# Nanobody mutants against a UspA domain-containing protein from Aquificota

Target sequence: MVKIQKILVNIDLTTSAVKAVEWGKTLASLSNAELILFYDMEEVKSVGDYANLFAFPVEVDLEEKTKEKVKKALERYLKDFEGKFKYEFFCCGKDNLSKYIQENNVDLAILSEKYMSAVSKISCPVLITK

Starting nanobody, numbered sequentially along the chain: QVQLQESGGGLVMTGGSLRLSCAVSGRTSSLDAMAWFRQAPGKEREFVSGMMLSDGRTYSADSVKDRFTISRDKTKNTVYLQMNSLKPEDTAVYYCAAEPDLDFIFLPYALFYDYWGQGTQVTVSS

The predicted pose of the binder on its target:
Amino acid sequence: MVKIQKILVNIDLTTSAVKAVEWGKTLASLSNAELILFYDMEEVKSVGDYANLFAFPVEVDLEEKTKEKVKKALERYLKDFEGKFKYEFFCCGKDNLSKYIQENNVDLAILSEKYMSAVSKISCPVLITK
Amino acid sequence: QVQLQESGGGLVMTGGSLRLSCAVSGRTSSLDAMAWFRQAPGKEREFVSGMMLSDGRTYSADSVKDRFTISRDKTKNTVYLQMNSLKPEDTAVYYCAAEPDLDFIFLPYALFYDYWGQGTQVTVSS
């Protein structure tokens, strides 16, 4: 019998994140597992045309704004979840998802289809949502 | 509460033009941003073009920036998407979205929009 204590959902900034969170909530509820909402902030850097608009802001300010907005966007989907959950935010760097999964003994990872190429680096079973 | 209603979709030949409209009603004065997204069958919903309502700054996806223009009629509470030089790959359901609290850097990210229209179909034939 597989023992599931930690379920990770990889959050992107698309509407697919909602589906991934709902699957994560369901599986975490069924297994009494902790739900980990993981986001790597690399995507925010792709709005490069406005890098100059943030030249004066402290880098911490962008990270805090991103954390706050992600939490607020997901709040309504987590309000009915009675289990334990937490957010894990990373800014920038290589392989943060796979390293986190290994170092924190994540038992199941939920990824959207666009992250299929990352599966080969992940050390636990993966559920791909479409 | 905010309600969004898209219109103006339809069938058009390659190279043609369409103008989509998004009528906004309800608590419209509280909105920071509006944007157009599109979704082709079997694909993720993708950003097309967006606008900050306070100062009119716009941002469009690279694939459409020379062909599509977002605009606003402040007096009618309506946002438009002018689509020119249409290609078959532009075929999709187009959604209007709105958000009360959004910084410009977050404009392209669908997760951050609370209000969505029902979508309007655009089909571009060869």
């Amino acid at each position: 019998m597989v023992k599931i204590q930690k379920i990770l959902v990889n959050i992107d900034l698309t509407t697919s994140a909602v589906k991934a969170v709902e699957w994560g909530k369901t599986l975490a509820s069924l297994s009494n597992a902790e739900l980990i909402l993981f986001y790597d902030m690399e995507e925010v850097k792709s709005v490069g045309d406005y890098a100059n608009l943030f030249a004066f802001p402290v880098e911490v300010d962008l990270e805090e704004k991103t954390k706050e907005k992600v939490k607020k966007a997901l709040e309504r989907y987590l309000k009915d979840f009675e289990g334990k959950f937490k957010y894990e935010f990373f800014c920038c760097g290589k392989d943060n998802l796979s390293k986190y999964i290994q170092e924190n003994n994540v038992d199941l990872a939920i990824l959207s289809e666009k992250y299929m190429s990352a599966v080969s680096k992940i050390s636990c079973p993966v559920l791909i949502t479409k | 509460q905010v309600q969004l209603q898209e219109s103006g979709g339809g069938l058009v030949m390659t190279g043609g033009s369409l103008r989509l409209s998004c009528a906004v009603s309800g608590r419209t004065s509280s909105l920071d941003a509006m944007a157009w997204f599109r979704q082709a069958p079997g694909k993720e919903r993708e950003f097309v073009s967006g606008m900050m309502l306070s100062d009119g700054r716009t941002y469009s996806a690279d694939s459409v920036k020379d062909r599509f223009t977002i605009s606003r009629d402040k007096t009618k509470n309506t946002v438009y998407l002018q689509m020119n030089s249409l290609k078959p790959e532009d075929t999709a359901v187009y959604y209007c979205a709105a958000e009360p609290d959004l910084d410009f850097i977050f404009l392209p990210y669908a997760l951050f929009y609370d209000y969505w229209g029902q979508g309007t179909q655009v089909t571009v034939s060869s």

All structures and binding effects are computed rather than measured.

## Asp103 to Gly, Phe104 to His, Ala110 to Pro

In the binder's CDR3 loop, Asp103 forms a salt bridge with target Lys65, Phe104 grazes target Tyr50, and Ala110 shares a backbone hydrogen bond with target Leu13. The mutant's affinity is estimated to be far lower than that of the starting design, which remains the reference (the best design so far).

Gly103 and His104 make no lasting contact, Pro110 only brushes the target, and the pose shifts, detaching binder Phe106. Trading a salt bridge for flexible glycine may unsettle the loop, but no mutation is tested alone.

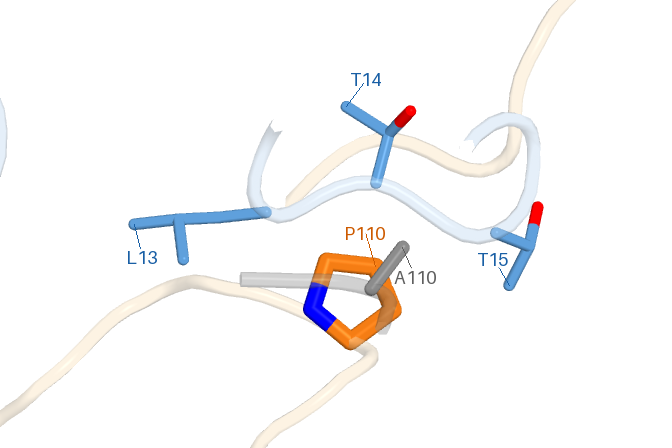
Ala110 to Pro, with the old side chain gray, the new one orange, and target Leu13, Thr14 and Thr15 blue. Here and below, any dashes link polar atoms that lie close in one sampled model; a bond that most other predictions lack is treated as absent in the text.

## Ile105 to Tyr, Leu111 to Phe, Asp114 to Glu

Binder Ile105 and Asp114 lightly touch target Leu62 and Arg76, respectively, while Leu111 sits against target Leu13, Thr14, Ala73 and Leu74. Predicted affinity improves, and this mutant becomes the reference.

Tyr105 meets target Phe56, Val60 and Leu62. Phe111 extends to target Ile11, Ala17, Val18 and Tyr77, and Glu114 forms a salt bridge with target Arg76, although binder Ala110 loses its backbone bond. Fuller hydrophobic packing and the longer acid's reach may both contribute.

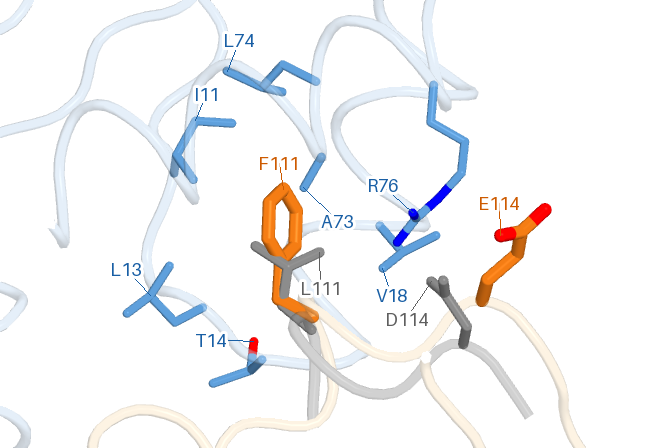
Leu111 to Phe and Asp114 to Glu, with target Ile11, Leu13, Val18, Leu74 and Arg76.

## Glu99 to Asp, Tyr105 to His

In CDR3, Glu99 pairs with target Lys69 and Arg76, and Tyr105 covers target Phe56, Val60 and Leu62. Together, the mutations are predicted to disfavor binding, so the reference stands.

Asp99 retains only target Lys69, His105 retains only target Leu62, and binder Glu114 loses its salt bridge. Both replacements are probably too short to span the original partners.

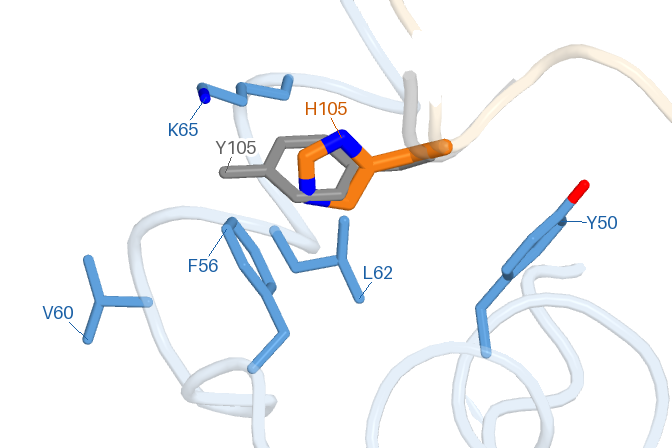
Tyr105 to His, with target Phe56, Val60 and Leu62.

## Phe104 to Met, Ala110 to Pro

Binder Phe104 now rests on target Phe54 and Phe56 and makes a backbone hydrogen bond to target Tyr50. Ala110 skims target Leu13 and Thr15. The computed effect on binding is favorable, and both mutations are carried forward.

Met104 has no stable contact, while Pro110 and the binder's framework Glu44 gain packing against target Thr14. Proline may stiffen the loop where the backbone bond is already gone, though its share of the gain is unresolved.

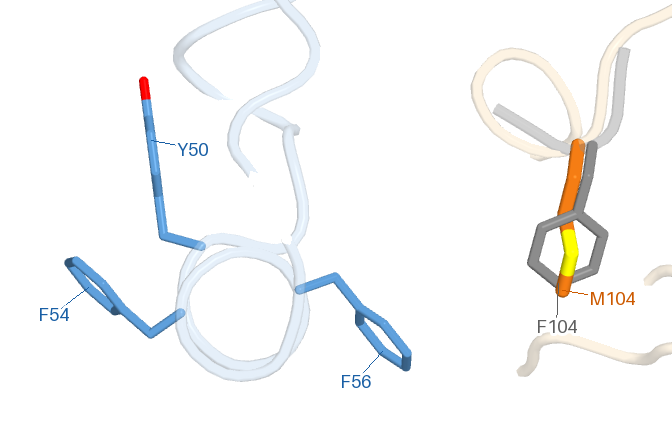
Phe104 to Met, with target Tyr50, Phe54 and Phe56.

## Pro110 to Phe

Binder Pro110 lies against target Thr14. Should this mutation be adopted, the target is expected to be held far more weakly, so proline stays.

Phe110 reaches target Thr14, Thr15 and Val18, while binder Glu44 loses its packing on that same Thr14. The wider contact apparently cannot replace proline's compact shape or backbone restraint.

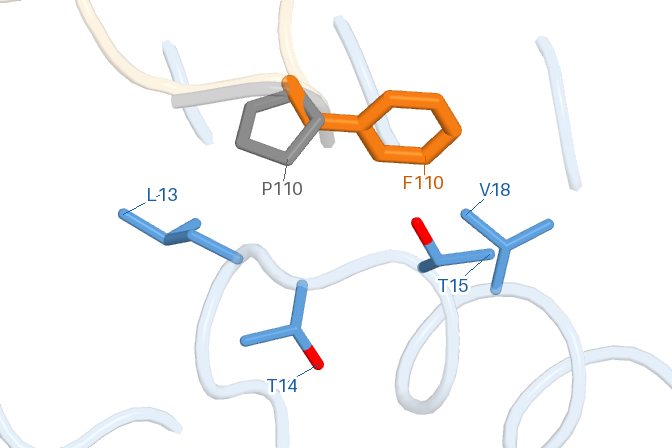
Pro110 to Phe, with target Thr14, Thr15 and Val18.

## Phe111 to Tyr

Binder Phe111 fills a pocket lined by target Ile11, Leu13, Ala17, Val18, Ala73, Leu74 and Tyr77. In this model, tyrosine appears to leave the nanobody much worse at binding, and the reference is retained.

Tyr111 keeps most of the packing but loses target Tyr77, and binder Glu44 loses hydrogen bonds to the target backbone at Thr15 and Ser16. The nonpolar pocket probably accommodates an added hydroxyl poorly.

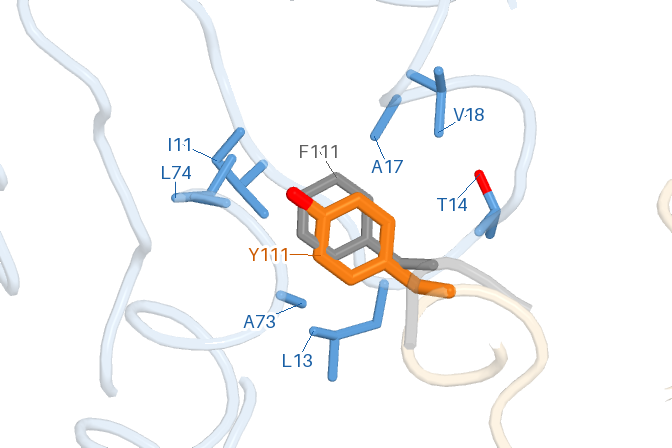
Phe111 to Tyr, with target Ile11, Leu13, Ala17, Val18 and Leu74.

## Tyr109 to Gln, Tyr113 to Leu

In CDR3, Tyr109 contacts target Leu13 and Val47, while Tyr113 just reaches target Arg76 and Tyr77. The mutant's affinity is estimated to be far below that of the reference, and neither mutation is kept.

Gln109 preserves those contacts and adds target Tyr50, and Leu113 remains peripheral. The contacts do not explain the decline, though placing a polar amide against nonpolar residues may be costly.

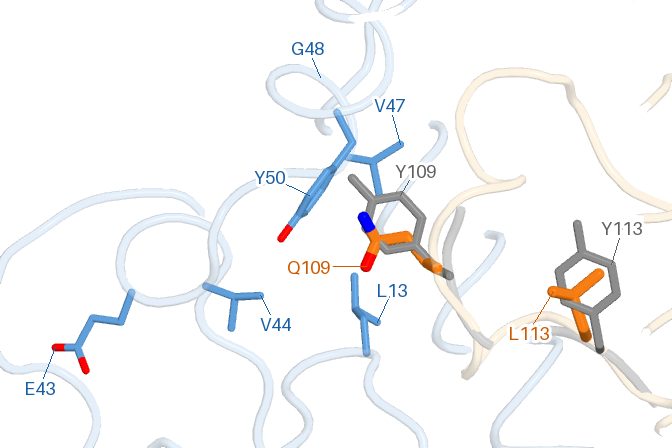
Tyr109 to Gln and Tyr113 to Leu, with target Leu13, Val47 and Tyr50.

## Leu102 to Ser

Leu102 in CDR3 makes only glancing contact with target Lys69. Predicted affinity shows essentially no departure from the reference, which stays in place.

Ser102 touches that lysine just as lightly, suggesting that this side chain contributes little. Binder Pro110 loses its packing and Phe112 a backbone hydrogen bond, at no evident cost.

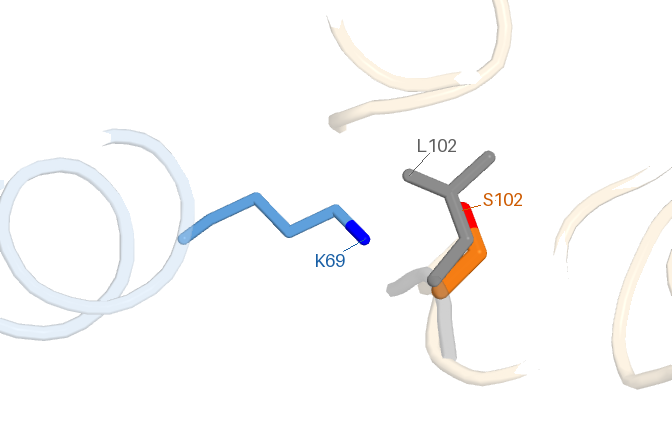
Leu102 to Ser, with target Lys69.

## Phe111 to Trp

Besides filling its pocket, binder Phe111 makes backbone hydrogen bonds with target Leu13 and Tyr77. Tryptophan here is predicted to strongly disfavor binding and is not adopted.

Trp111 reaches target Thr14 and Val21 but loses target Ala73 and those hydrogen bonds. The larger ring likely pushes the backbone out of position.

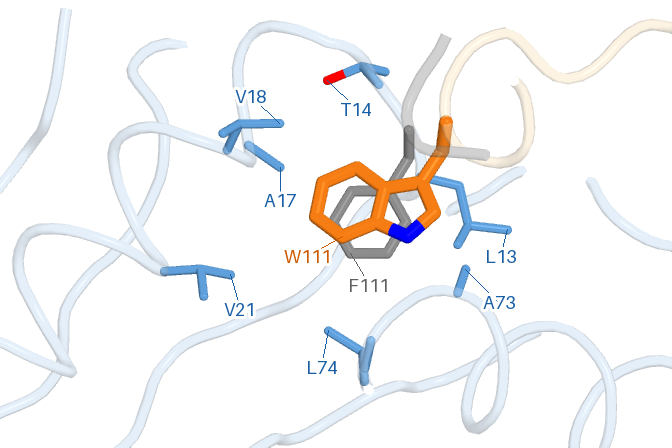
Phe111 to Trp, with target Leu13, Val18, Val21 and Ala73.

## Phe106 to Val

Phe106 in CDR3 lies along a target helix at Lys65, Thr66 and Lys69. The modelled effect on binding is unfavorable, leaving the reference unchanged.

Val106 merely grazes target Tyr50, and target Lys69 exchanges its salt bridge with binder Glu99 for bridges with Asp101 and Asp103. Valine seems too small to cover the lysines' nonpolar stems as the ring does.

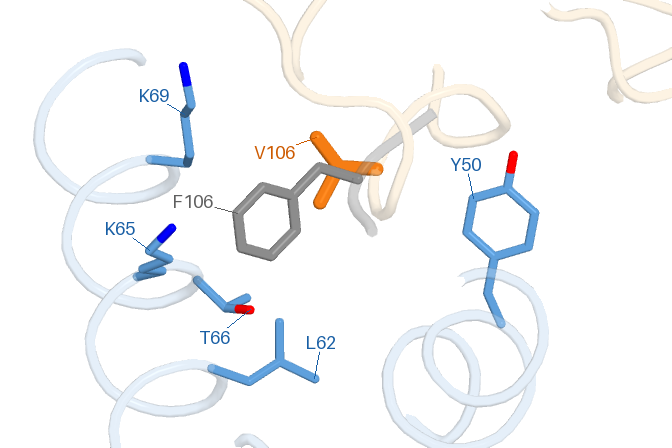
Phe106 to Val, with target Tyr50, Lys65, Thr66 and Lys69.

## Tyr109 to Phe

Binder Tyr109 leans on target Leu13 and Val47. With this mutation, the target is expected to be held more tightly, and the mutant becomes the reference.

Phe109 adds target Ser46 and Tyr50. Elsewhere, binder Phe47, Asp62 and Met104 gain contact with target Phe54, Leu53 and Pro57, respectively. Removing the hydroxyl probably lets the ring settle against a largely nonpolar surface.

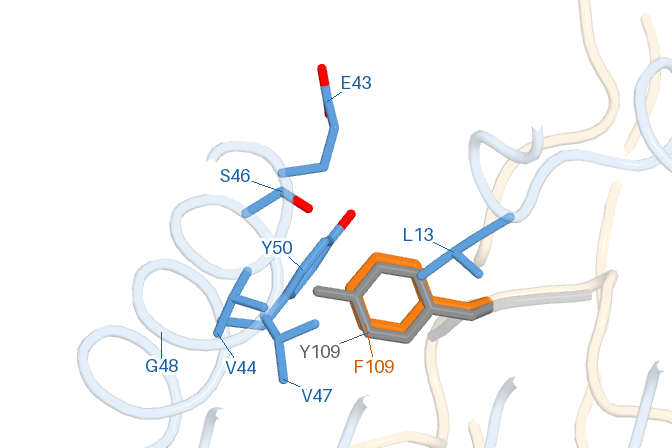
Tyr109 to Phe, with target Leu13, Ser46, Val47 and Tyr50.

## Asp103 to Thr, Phe112 to Asp, Tyr113 to Thr

Binder Asp103 pairs with target Lys65, Phe112 nestles among target Leu13, Lys69, Val70 and Ala73, and Tyr113 skims target Arg76 and Tyr77. In this model, the mutant appears far worse at binding, and it is set aside.

No reliable bound arrangement emerges. A charge in a hydrophobic site and the loss of a salt bridge are plausible causes that cannot be separated here.

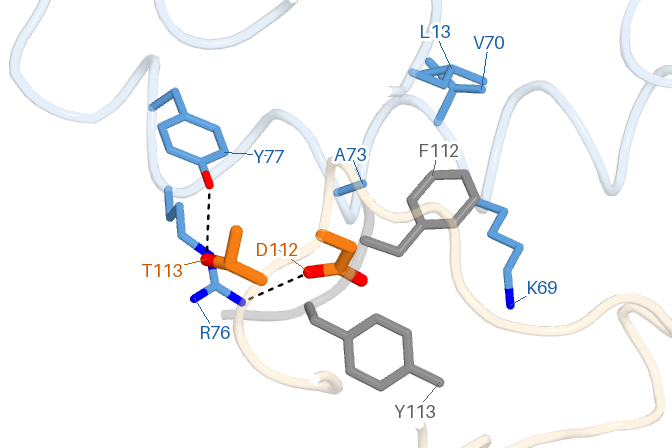
Phe112 to Asp and Tyr113 to Thr, with target Leu13, Val70, Ala73 and Arg76.

## Phe111 to Lys, Phe112 to Met, Tyr113 to Ser

Binder Phe111 and Phe112 both press against target Leu13 and Ala73, with Tyr113 at the interface's edge. Estimated affinity is far lower than that of the reference, which is kept.

The binder's placement is too uncertain to assign contacts. Removing the aromatic cluster while bringing a charge to the pocket probably dismantles the loop's anchor.

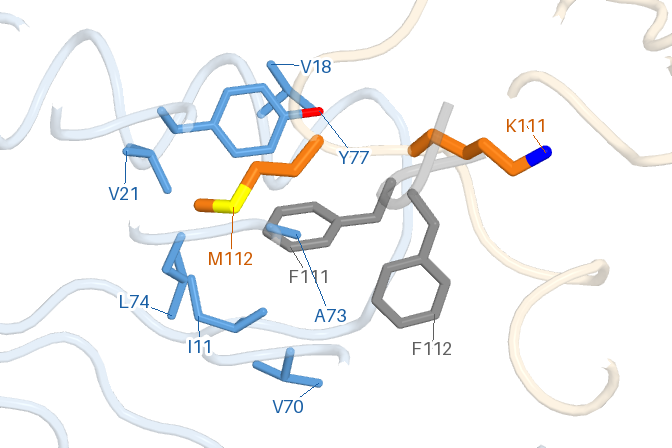
Phe111 to Lys and Phe112 to Met, overlaid on the reference pose, with target Ile11, Val18, Val70 and Leu74.

## Phe111 to Glu, Glu114 to Asp

Binder Phe111 occupies the hydrophobic pocket, and Glu114 pairs with target Arg76. Predicted affinity declines sharply, and both mutations are dropped.

The complex cannot be modelled with confidence. Burying a carboxylate is likely costly, and the shorter Asp114 may also fall short of the arginine.

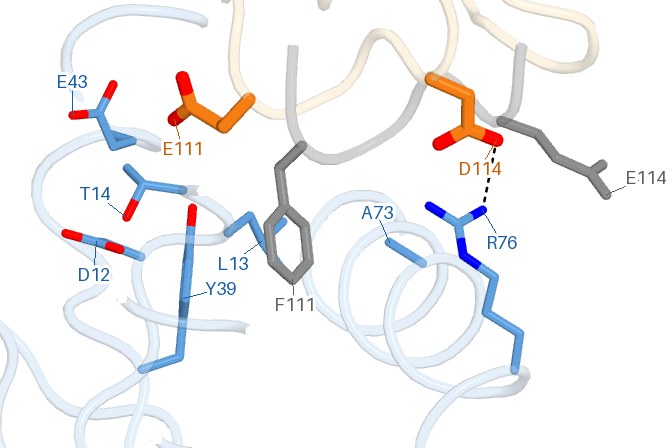
Phe111 to Glu and Glu114 to Asp, with target Leu13, Ala73 and Arg76.

## Phe111 to Asn

The ring of binder Phe111 spans the pocket between target Val18 and Leu74. This mutation is computed to disfavor binding heavily, so phenylalanine remains.

Again, no dependable pose results. Because asparagine is neutral, a small polar side chain seems enough to disrupt this site even without a charge.

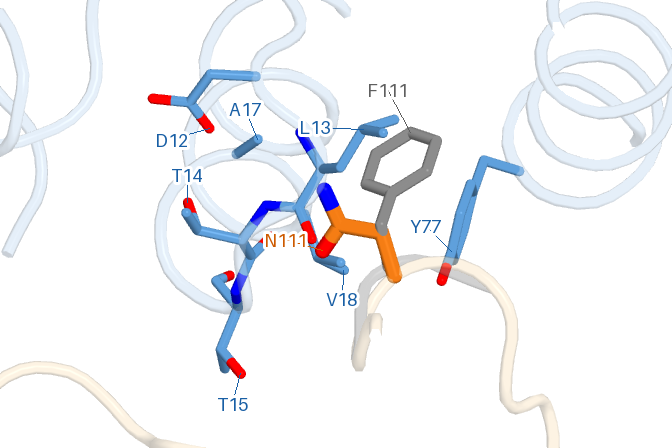
Phe111 to Asn, overlaid on the reference pose, with target Leu13, Ala17, Val18 and Tyr77.

## Phe106 to Met, Phe109 to Leu

Binder Phe106 contacts target Val47, Lys65, Thr66 and Lys69, while Phe109 contacts target Leu13, Ser46, Val47 and Tyr50. The predicted effect on binding is unfavorable, and the reference holds.

Met106 keeps only target Lys69, Leu109 keeps only target Tyr50, and framework packing recedes. New polar contacts from binder Asp101 and Tyr105 apparently do not compensate, suggesting that ring shape matters beyond hydrophobicity at one or both positions.

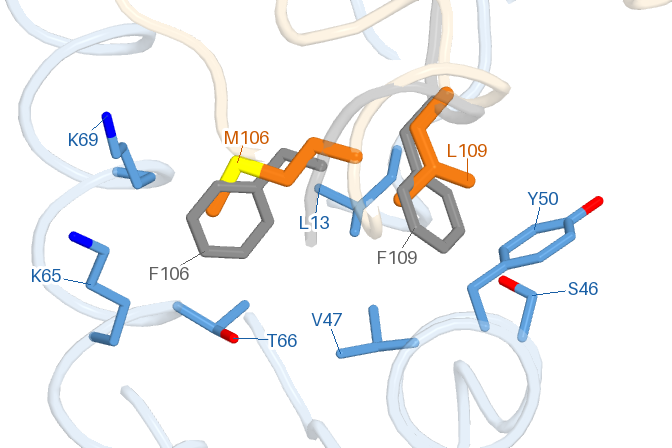
Phe106 to Met and Phe109 to Leu, with target Leu13, Val47, Tyr50, Lys65 and Lys69.

## Final design and target preferences

The best design carries Phe104 to Met, Ile105 to Tyr, Tyr109 to Phe, Ala110 to Pro, Leu111 to Phe and Asp114 to Glu. It is predicted to bind far better than the starting nanobody, with a confidently modelled interface.

Final sequence: QVQLQESGGGLVMTGGSLRLSCAVSGRTSSLDAMAWFRQAPGKEREFVSGMMLSDGRTYSADSVKDRFTISRDKTKNTVYLQMNSLKPEDTAVYYCAAEPDLDMYFLPFPFFYEYWGQGTQVTVSS

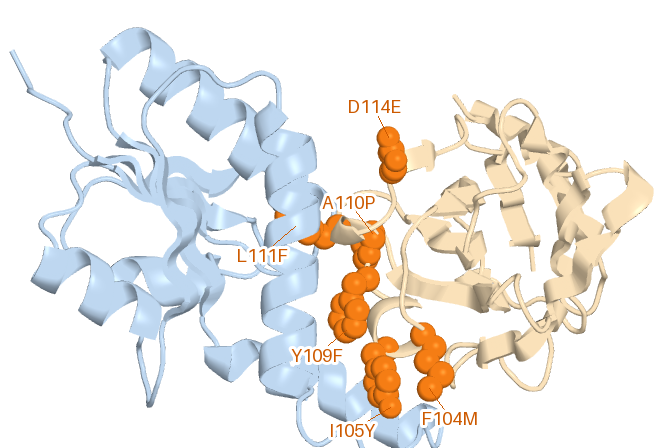
The final complex, with the target pale blue, the binder pale orange, and side chains that differ from the start as orange spheres.

The predictions favor a CDR3 with an aromatic core. Binder Phe111 fills the pocket beside target Leu13, supported by Phe109 and Phe112, while Phe106 covers the target helix around Lys65 and Tyr105 reaches target Phe56 and Leu62. Around this core, they favor acids facing the target's basic residues: binder Glu99 with Lys69 and Arg76, Asp101 with Lys72, Asp103 with Lys65, and Glu114 with Arg76. Glutamate appears preferable at binder positions 99 and 114, although that evidence comes from combined mutations. Compact proline suits position 110, and position 102 tolerates serine.

The predictions disfavor polar, charged or larger replacements for binder Phe111, a bulky ring at 110, a hydroxyl on the ring at 109, and smaller side chains at 106. Combinations that remove Asp103 or Phe112 are also predicted to bind much more weakly.